Fitting an antibody to a WYL domain-containing protein

How can an antibody hold a surface where positive, negative and nonpolar groups lie side by side? Any charge that gives up its surrounding water needs a partner in return, and nonpolar groups need a close fit. That is the problem posed by this site on a WYL domain-containing protein from Betaproteobacteria. All structures and changes in binding described here are predictions, and none has been measured.

The target sequence is: MQVIKEAIKNKQTLMICYKGLPRIIEAHVYGANSAGQEFVRGYQIGGASCTDEVGWKLLDVRKIQAVTIIPDQHFAKPRQGYVRNDPAITTVYAQV

The starting antibody Fv is: VH: EVKLHQSGAELVNPGASVKISCKAPGYTFTYYIIEWVKQRPGHGLEWIGEILPEDGISNYNEKFKDKATFTADTSSNTAYMQLSSLTSDDSAVYYCAKNDFLYWGQGTTVTVSS VL: DIELTQSPSSMYASLGERVTITCKASQDAFKDLNWFQQKPGKSPKTLIYHARKLKDGVPSRFSGSGSGQDYSLIISSLEFEDMGIYYCLQDIFIPYTFGGGTKLELK

Structure prediction before any mutation:
């Protein structure tokens, strides 16, 4: 998931497909839990209208499809509510 | 509607192995996780594990890690689960499912003779 | 492991009745909570995914709600064909786990 690491490093906005639904997210943390399951903690700013469209999401990396960095779209600072010691992600591979 | 086709029923001896197939029609097999689920009579459903055909990497429920082995053949759009060292506790209906459990196979009944 | 507790384990209901089945997770399932119907001798059929999304082809009388640890499946007006066993599943944290099931029978 080098694309996701790059987006986190550079604070770039992502377009993804997750569980069949398109999403526009600000990825803040990529890492694993104690079982080795990989997650992205991100803030969804847009996407499918029939689900929780805005707010913090925990995304299973194995279920993320079609990852694209949106050209020239960055977020300046971490979203309010960001927690650097995310209890769901105990091993951090990248974070803002 | 997408249909998953599983191999037929198996009657096997204790200690043997069995390999169940799950064929997914169409063009999306490689990119969707295949899930494997066990259901015993009078019991609920248990997740055995999953495989992503794209990378061939599997995640197993710890309970089944020494029992089940997953493989996938992207050229034939078929996922496989091998069950080893069969006992009567392995007598069950086994399902495959795809696309985050949206599509289910018809089930494969395995009966381990007593 | 996340434990899913379904309530009730079985119930009787009349045609046209509103039915609510609950699934309580032992920890936040992050709306990765799915609902299935299973009829005798058949494979499970997906009704609801991601807590609230109705699968294409499923009658609109089915709906899902909830977040965090508390989720519900709702049948707005019970039909004869809705008899069967209903299961919830969380698919966020490995191992994925199913609820114990809810048997729905005609009164």
């Amino acid at each position: 998931m080098q694309v996701i690491k790059e987006a986190i490093k550079n604070k770039q906005t992502l377009m993804i497909c997750y569980k069949g639904l398109p999403r526009i997210i600000e990825a803040h943390v990529y890492g694993a839990n104690s079982a080795g399951q990989e997650f992205v903690r991100g803030y969804q700013i847009g996407g499918a209208s029939c689900t929780d469209e805005v707010g913090w999401k925990l995304l299973d990396v194995r279920k993320i499809q079609a990852v694209t960095i949106i050209p020239d779209q960055h977020f300046a600072k971490p979203r309010q509510g960001y927690v650097r010691n995310d209890p769901a992600i105990t091993t951090v591979y990248a974070q803002v | 509607e997408v249909k998953l086709h599983q191999s037929g029923a198996e009657l096997v001896n204790p200690g043997a192995s069995v390999k169940i197939s799950c064929k997914a029609p169409g063009y999306t097999f490689t990119y969707y996780i295949i899930e494997w689920v066990k259901q015993r009579p009078g019991h609920g459903l248990e997740w055995i594990g999953e495989i992503l055909p794209e990378d061939g990497i599997s995640n197993y429920n710890e309970k089944f890690k020494d029992k089940a082995t997953f493989t996938a053949d992207t050229s034939s759009n078929t996922a496989y689960m091998q069950l080893s060292s069969l006992t009567s506790d392995d007598s069950a209906v086994y399902y495959c499912a795809k696309n985050d459990f949206l599509y289910w196979g018809q089930g494969t009944t395995v009966t381990v003779s007593s | 492991d996340i434990e899913l507790t379904q309530s009730p384990s079985s119930m009787y209901a009349s045609l046209g009745e509103r039915v609510t089945i609950t699934c309580k997770a032992s920890q936040d399932a992050f709306k990765d909570l799915n609902w299935f119907q299973q009829k005798p001798g058949k494979s499970p059929k997906t009704l609801i995914y991601h807590a609230r999304k109705l699968k294409d082809g499923v009658p609109s009388r089915f709906s899902g709600s909830g977040s965090g640890q508390d989720y519900s499946l709702i049948i707005s007006s019970l039909e004869f064909e809705d008899m069967g066993i209903y299961y919830c599943l969380q698919d966020i944290f490995i191992p994925y786990t199913f609820g114990g099931g809810t048997k729905l029978e005609l009164k």

Numbering runs sequentially along each chain, without an antibody numbering scheme. Antibody residues are marked heavy or light, and the CDRs are their binding loops. Each round mutates the template, the best design so far, and is ranked against it.

Problem: In CDR-L1, what happens when light p.Phe30Asp trades an aromatic ring for an acid?

Solution: The design ranks higher and becomes the template. The phenylalanine rested against target Leu58. The aspartate keeps that contact, hydrogen-bonds to the leucine's backbone and forms salt bridges with target Arg41 and Lys57. Nearby, light Asp32 also gains a bridge to Lys57, while light Arg52 and Asp91 lose theirs to target Asp52 and Lys63, respectively. An acid probably suits this spot because it pairs with positive charges that the ring left unused.

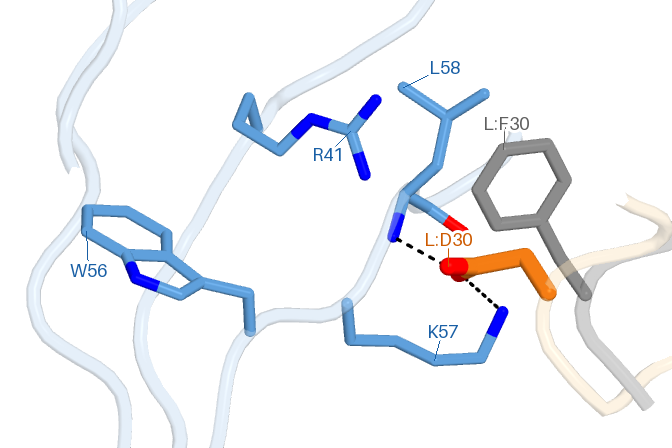
Light p.Phe30Asp near target Arg41, Trp56, Lys57 and Leu58, with the old side chain gray, the new one orange and target residues blue. Here and below, any dashes link polar atoms that lie close in one sampled model; the description keeps to bonds found in a majority of the models.

Problem: How does the same loop respond to light p.Asp32Trp?

Solution: It ranks far lower. The aspartate bridged target Lys19 and Lys57, whereas tryptophan is bulky and uncharged. The variant cannot be placed on the target reliably, so its contacts are unknown. Lost charge pairing and crowding are both plausible causes.

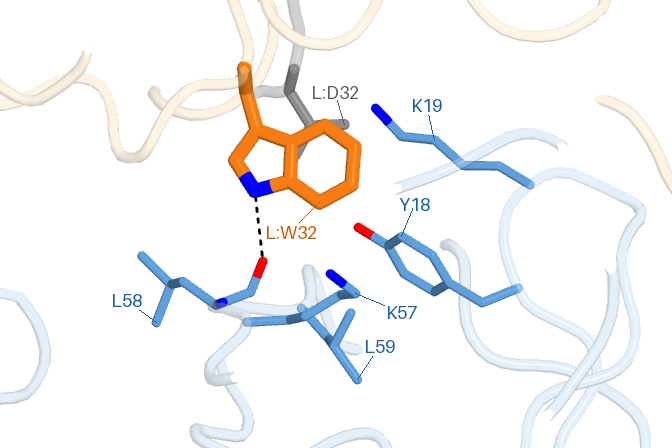
Light p.Asp32Trp with target Tyr18, Lys19, Lys57, Leu58 and Leu59.

Problem: What follows from light p.Phe93Val, a smaller nonpolar residue in CDR-L3?

Solution: This variant ranks lower. The ring lay against target Phe39, Leu58 and Ala88, but valine only grazes target Asn33, Gln37 and Phe39. Polar contacts shift elsewhere, yet the simplest inference is that valine is too short to cover this hydrophobic patch.

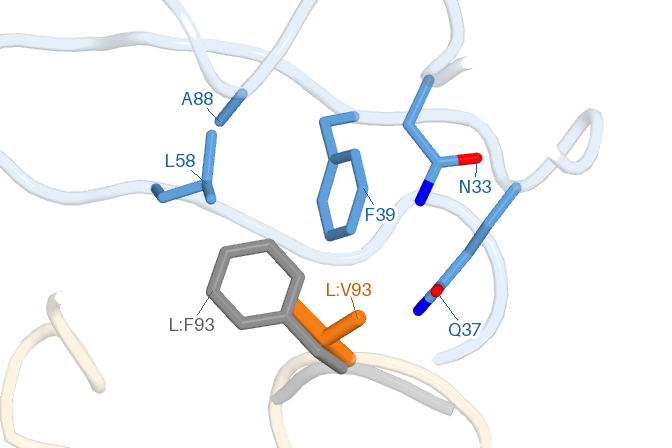
Light p.Phe93Val with target Asn33, Gln37, Phe39, Leu58 and Ala88.

Problem: Back in CDR-L1, how does light p.Lys31His fare?

Solution: The mutation ranks lower. The lysine only brushed target Asp52, and histidine makes no lasting contact. More telling, its neighbors light Asp30 and Asp32 lose their salt bridges to target Lys57. The lysine may matter indirectly, by helping to position the loop.

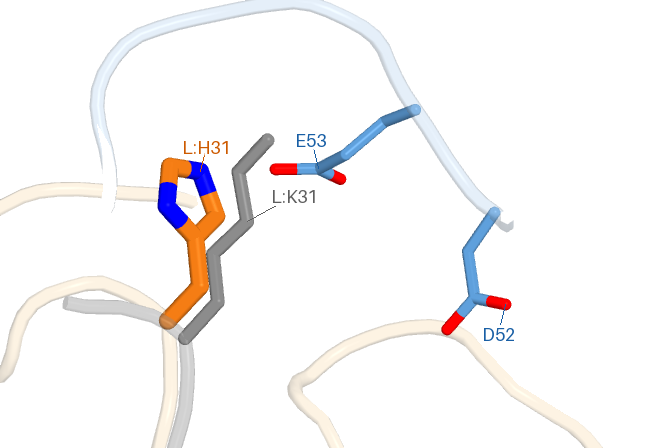
Light p.Lys31His with target Asp52 and Glu53.

Problem: What do light p.Ile92Met and p.Phe93Asp do together in CDR-L3?

Solution: The pair ranks far lower, and no trustworthy binding arrangement emerges. Both original side chains leaned on target Phe39 and Leu58, and the backbone of light Ile92 hydrogen-bonded to target Gln37. A charge facing that nonpolar patch is probably costly, in keeping with the need for hydrophobic bulk suggested by valine. The flexible methionine could also contribute.

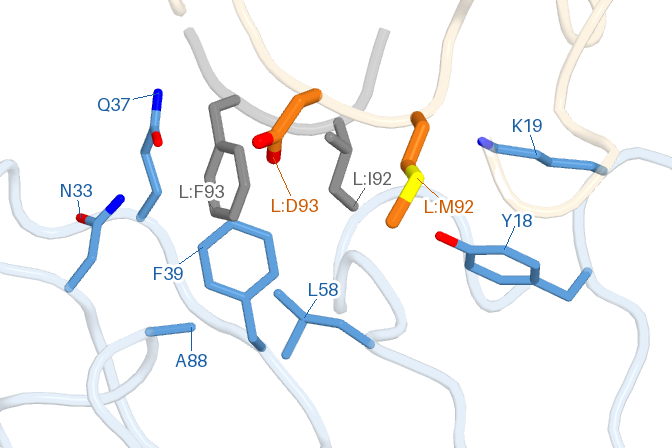
Light p.Ile92Met and p.Phe93Asp with target Tyr18, Lys19, Asn33, Gln37, Phe39, Leu58 and Ala88.

Problem: In CDR-H1, what is the effect of heavy p.Tyr31Asn?

Solution: It ranks higher and is carried forward. In the template, the tyrosine had only a faint contact with target Gln65. With asparagine, the backbone hydrogen-bonds to that residue, as it did in the starting design. A smaller side chain may let the loop settle, but a backbone contact does not explain why asparagine in particular helps.

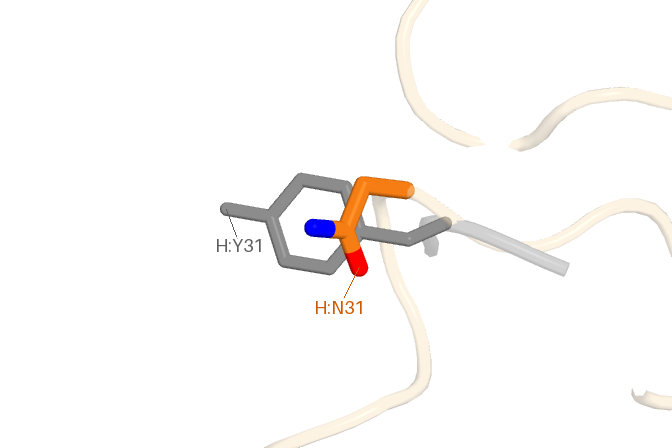
Heavy p.Tyr31Asn, with no target residue close enough to be drawn.

Problem: How do light p.Asp30Arg and p.Asp32Asn, made together in CDR-L1, compare with the template?

Solution: They rank far lower, and the variant's position on the target is uncertain. Both aspartates paired with target Lys57, and light Asp32 also with target Lys19. Reversing one charge and neutralizing the other probably leaves this basic patch without partners and adds repulsion, though the effects cannot be separated.

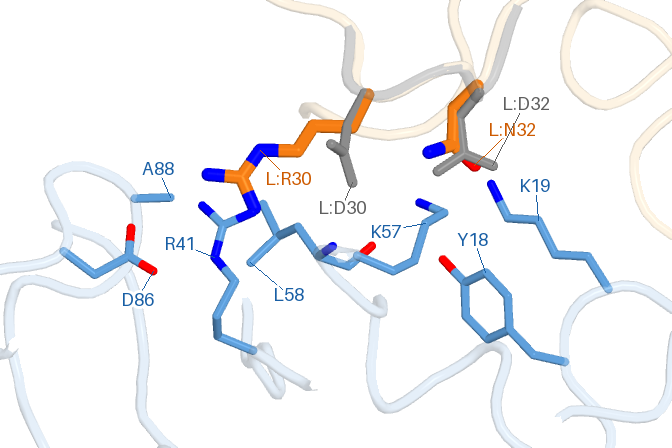
Light p.Asp30Arg and p.Asp32Asn, laid onto the earlier design's pose, with target Tyr18, Lys19, Arg41, Lys57, Leu58, Asp86 and Ala88.

Problem: What comes of combining heavy p.Ile33Leu in CDR-H1 with light p.Ile94Arg in CDR-L3?

Solution: The combination ranks higher, and both mutations enter the template. Heavy Ile33 touched target Arg62 and Lys63, while leucine touches only Lys63. Light Arg94 keeps the isoleucine's contact and backbone hydrogen bond with target Gln37, and now lies along target Arg62 and forms a salt bridge with target Asp60. Elsewhere, heavy Tyr32 meets target Gly20, and heavy Glu35 loses its bridge to target Lys63. The new charge pair is an appealing explanation, but this round cannot credit either mutation alone.

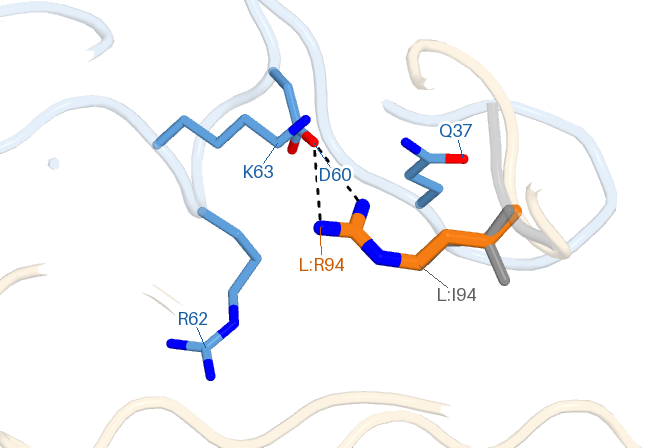
Light p.Ile94Arg with target Gln37, Asp60, Arg62 and Lys63.

Problem: In CDR-H2, how does heavy p.Leu52Ile, a swap between isomers, turn out?

Solution: It ranks lower. Leucine sat against target Arg62, which isoleucine scarcely reaches. Heavy Ile57 also loses its backbone hydrogen bond to that arginine, and light Asp91 its bridge to target Lys63. Branching closer to the backbone seems to spoil the fit around Arg62.

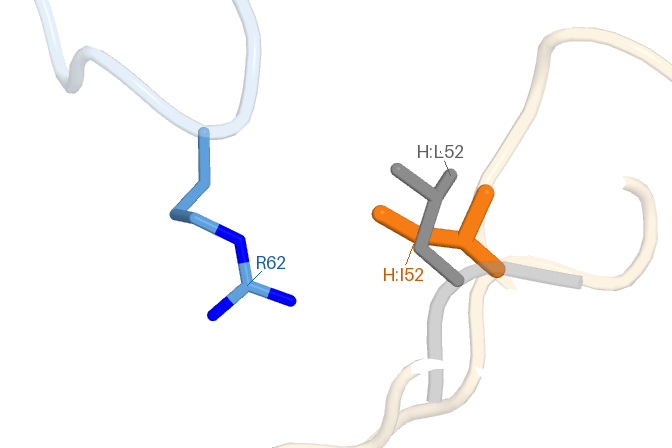
Heavy p.Leu52Ile with target Arg62.

Problem: What if heavy p.Leu52Arg in CDR-H2 is paired with light p.Asp32Glu in CDR-L1?

Solution: The result ranks far lower. The new arginine has little contact with target Arg62. Heavy Asp55 and Ile57 let go of that residue, although heavy Asn59 gains a hydrogen bond to it. The glutamate keeps the bridge to target Lys19 but loses the one to Lys57. Repulsion between arginines and an overlong acid are both possible causes, and neither is isolated.

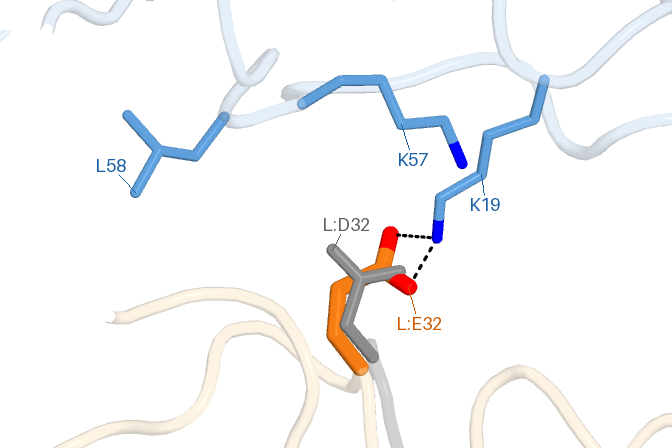
Light p.Asp32Glu with target Lys19, Lys57 and Leu58.

Problem: What does lengthening an amide in CDR-H2 do, as in heavy p.Asn59Gln?

Solution: The design ranks about level, so the template stays. Either amide only skims target Arg62, which may be why length matters little. Light Ile92 loses its backbone hydrogen bond to target Gln37 without evident cost.

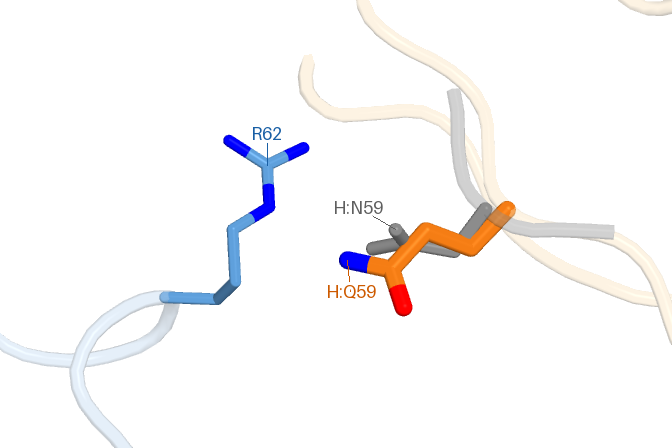
Heavy p.Asn59Gln with target Arg62.

Problem: How does CDR-H2 take the large ring of heavy p.Leu52Trp?

Solution: This design ranks lower. Tryptophan rests on target Gln65 instead of Arg62, and the backbone hydrogen bond from heavy Ile57 to Arg62 disappears. Isoleucine, arginine and tryptophan variants all lose that bond, suggesting that leucine's particular shape helps hold the target arginine in place.

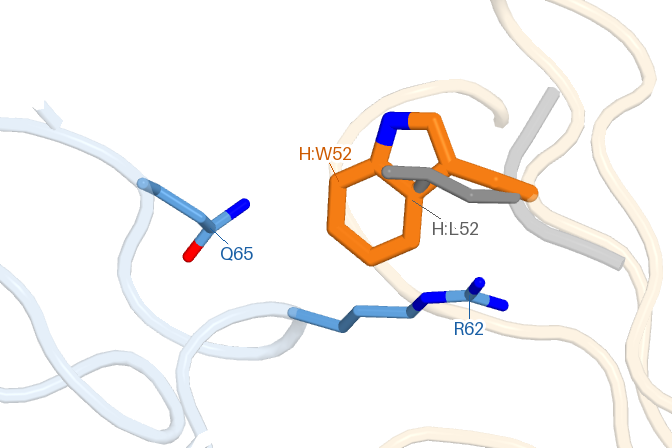
Heavy p.Leu52Trp with target Arg62 and Gln65.

Problem: Where do light p.Lys53Tyr in CDR-L2 and light p.Arg94Ser in CDR-L3 leave the design?

Solution: Together they rank far lower. The lysine bridged target Asp52 and Glu53, while tyrosine merely brushes Glu53. Serine keeps the backbone hydrogen bond to target Gln37 but gives up the bridge to Asp60 and the packing against Gln37 and Arg62. Heavy Asp100 also loses its bridge to target Lys63. Removing positive partners from separate acidic spots probably accounts for the drop, in unknown shares.

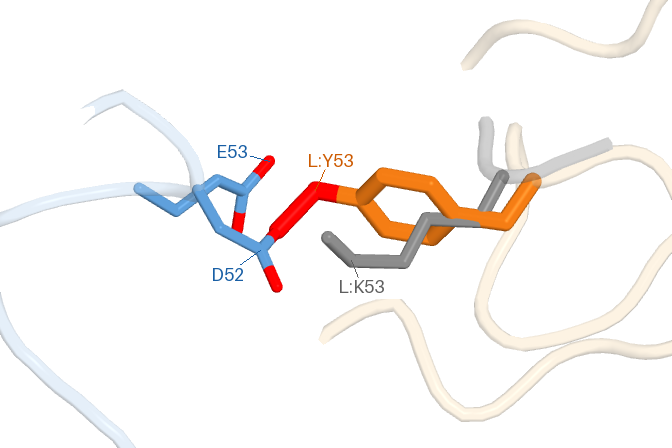
Light p.Lys53Tyr with target Asp52 and Glu53.

Problem: In CDR-H2, what is the consequence of heavy p.Asp55Ser?

Solution: On its own, this mutation ranks far lower. The aspartate formed a salt bridge with target Arg62, and serine has no persistent contact. Heavy Leu52 and Ile57 lose their hold on the arginine too. The acid therefore appears to anchor Arg62 where the rest of the loop can meet it.

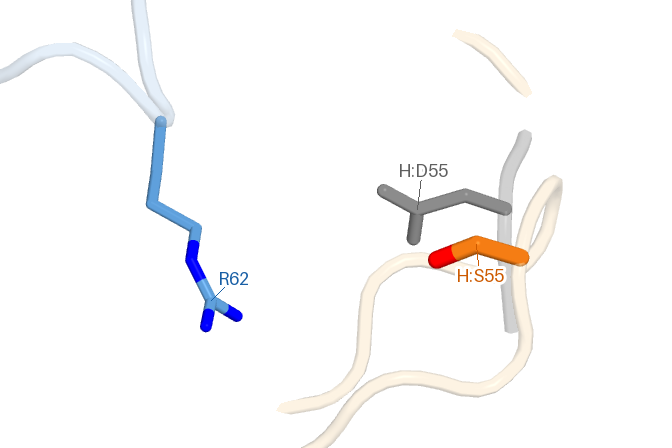
Heavy p.Asp55Ser with target Arg62.

Problem: What happens when light p.Arg94Lys exchanges one positive residue for another in CDR-L3?

Solution: Lysine ranks lower. It retains the contacts with target Gln37 but misses the bridge to target Asp60, and its charge sits close to that of target Arg62. Arginine's longer reach and flat, spread-out charge probably let it pair with the acid while lying beside another arginine. Isoleucine and serine lacked that bridge as well.

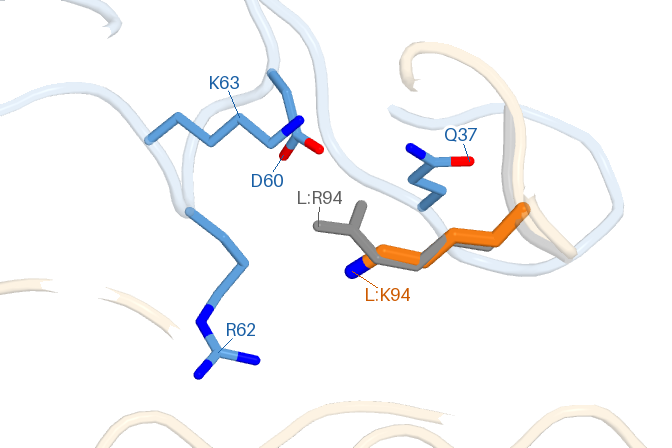
Light p.Arg94Lys with target Gln37, Asp60, Arg62 and Lys63.

The best design overall is the template from round eight, carrying light p.Phe30Asp and p.Ile94Arg with heavy p.Tyr31Asn and p.Ile33Leu. It ranks far higher than the start, and its interface is predicted with confidence.

Its sequence is: VH: EVKLHQSGAELVNPGASVKISCKAPGYTFTNYLIEWVKQRPGHGLEWIGEILPEDGISNYNEKFKDKATFTADTSSNTAYMQLSSLTSDDSAVYYCAKNDFLYWGQGTTVTVSS VL: DIELTQSPSSMYASLGERVTITCKASQDADKDLNWFQQKPGKSPKTLIYHARKLKDGVPSRFSGSGSGQDYSLIISSLEFEDMGIYYCLQDIFRPYTFGGGTKLELK

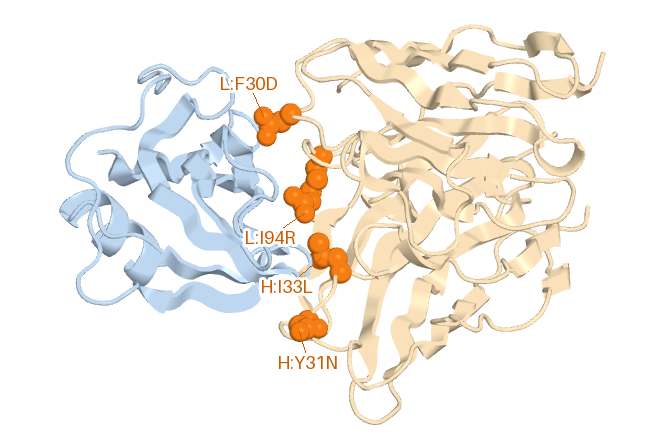
The whole final complex, with the target pale blue, the antibody pale orange and side chains that differ from the start as orange spheres.

What, then, does this target want? The predictions favor short acids at light 30 and 32, facing target Lys19, Arg41 and Lys57. Around target Arg62, they favor an acid at heavy 55 and leucine at heavy 52, supported by heavy Ile57. The patch formed by target Phe39, Leu58 and Ala88 suits a large hydrophobic ring at light 93, beside light Ile92.

Arginine is preferred over lysine at light 94, where it reaches target Asp60. Light Lys53 pairs with target Asp52 and Glu53, though it was never changed alone. Light Asp91 and heavy Asp100 meet target Lys19 and Lys63 in the model, but remain untested. At the margins, asparagine is favored over tyrosine at heavy 31, and lysine over histidine at light 31.

The predictions argue against removing the acids that face basic residues, shrinking or charging the hydrophobic contact, and assuming that similar side chains are interchangeable. Here, reach and shape appear to matter alongside charge.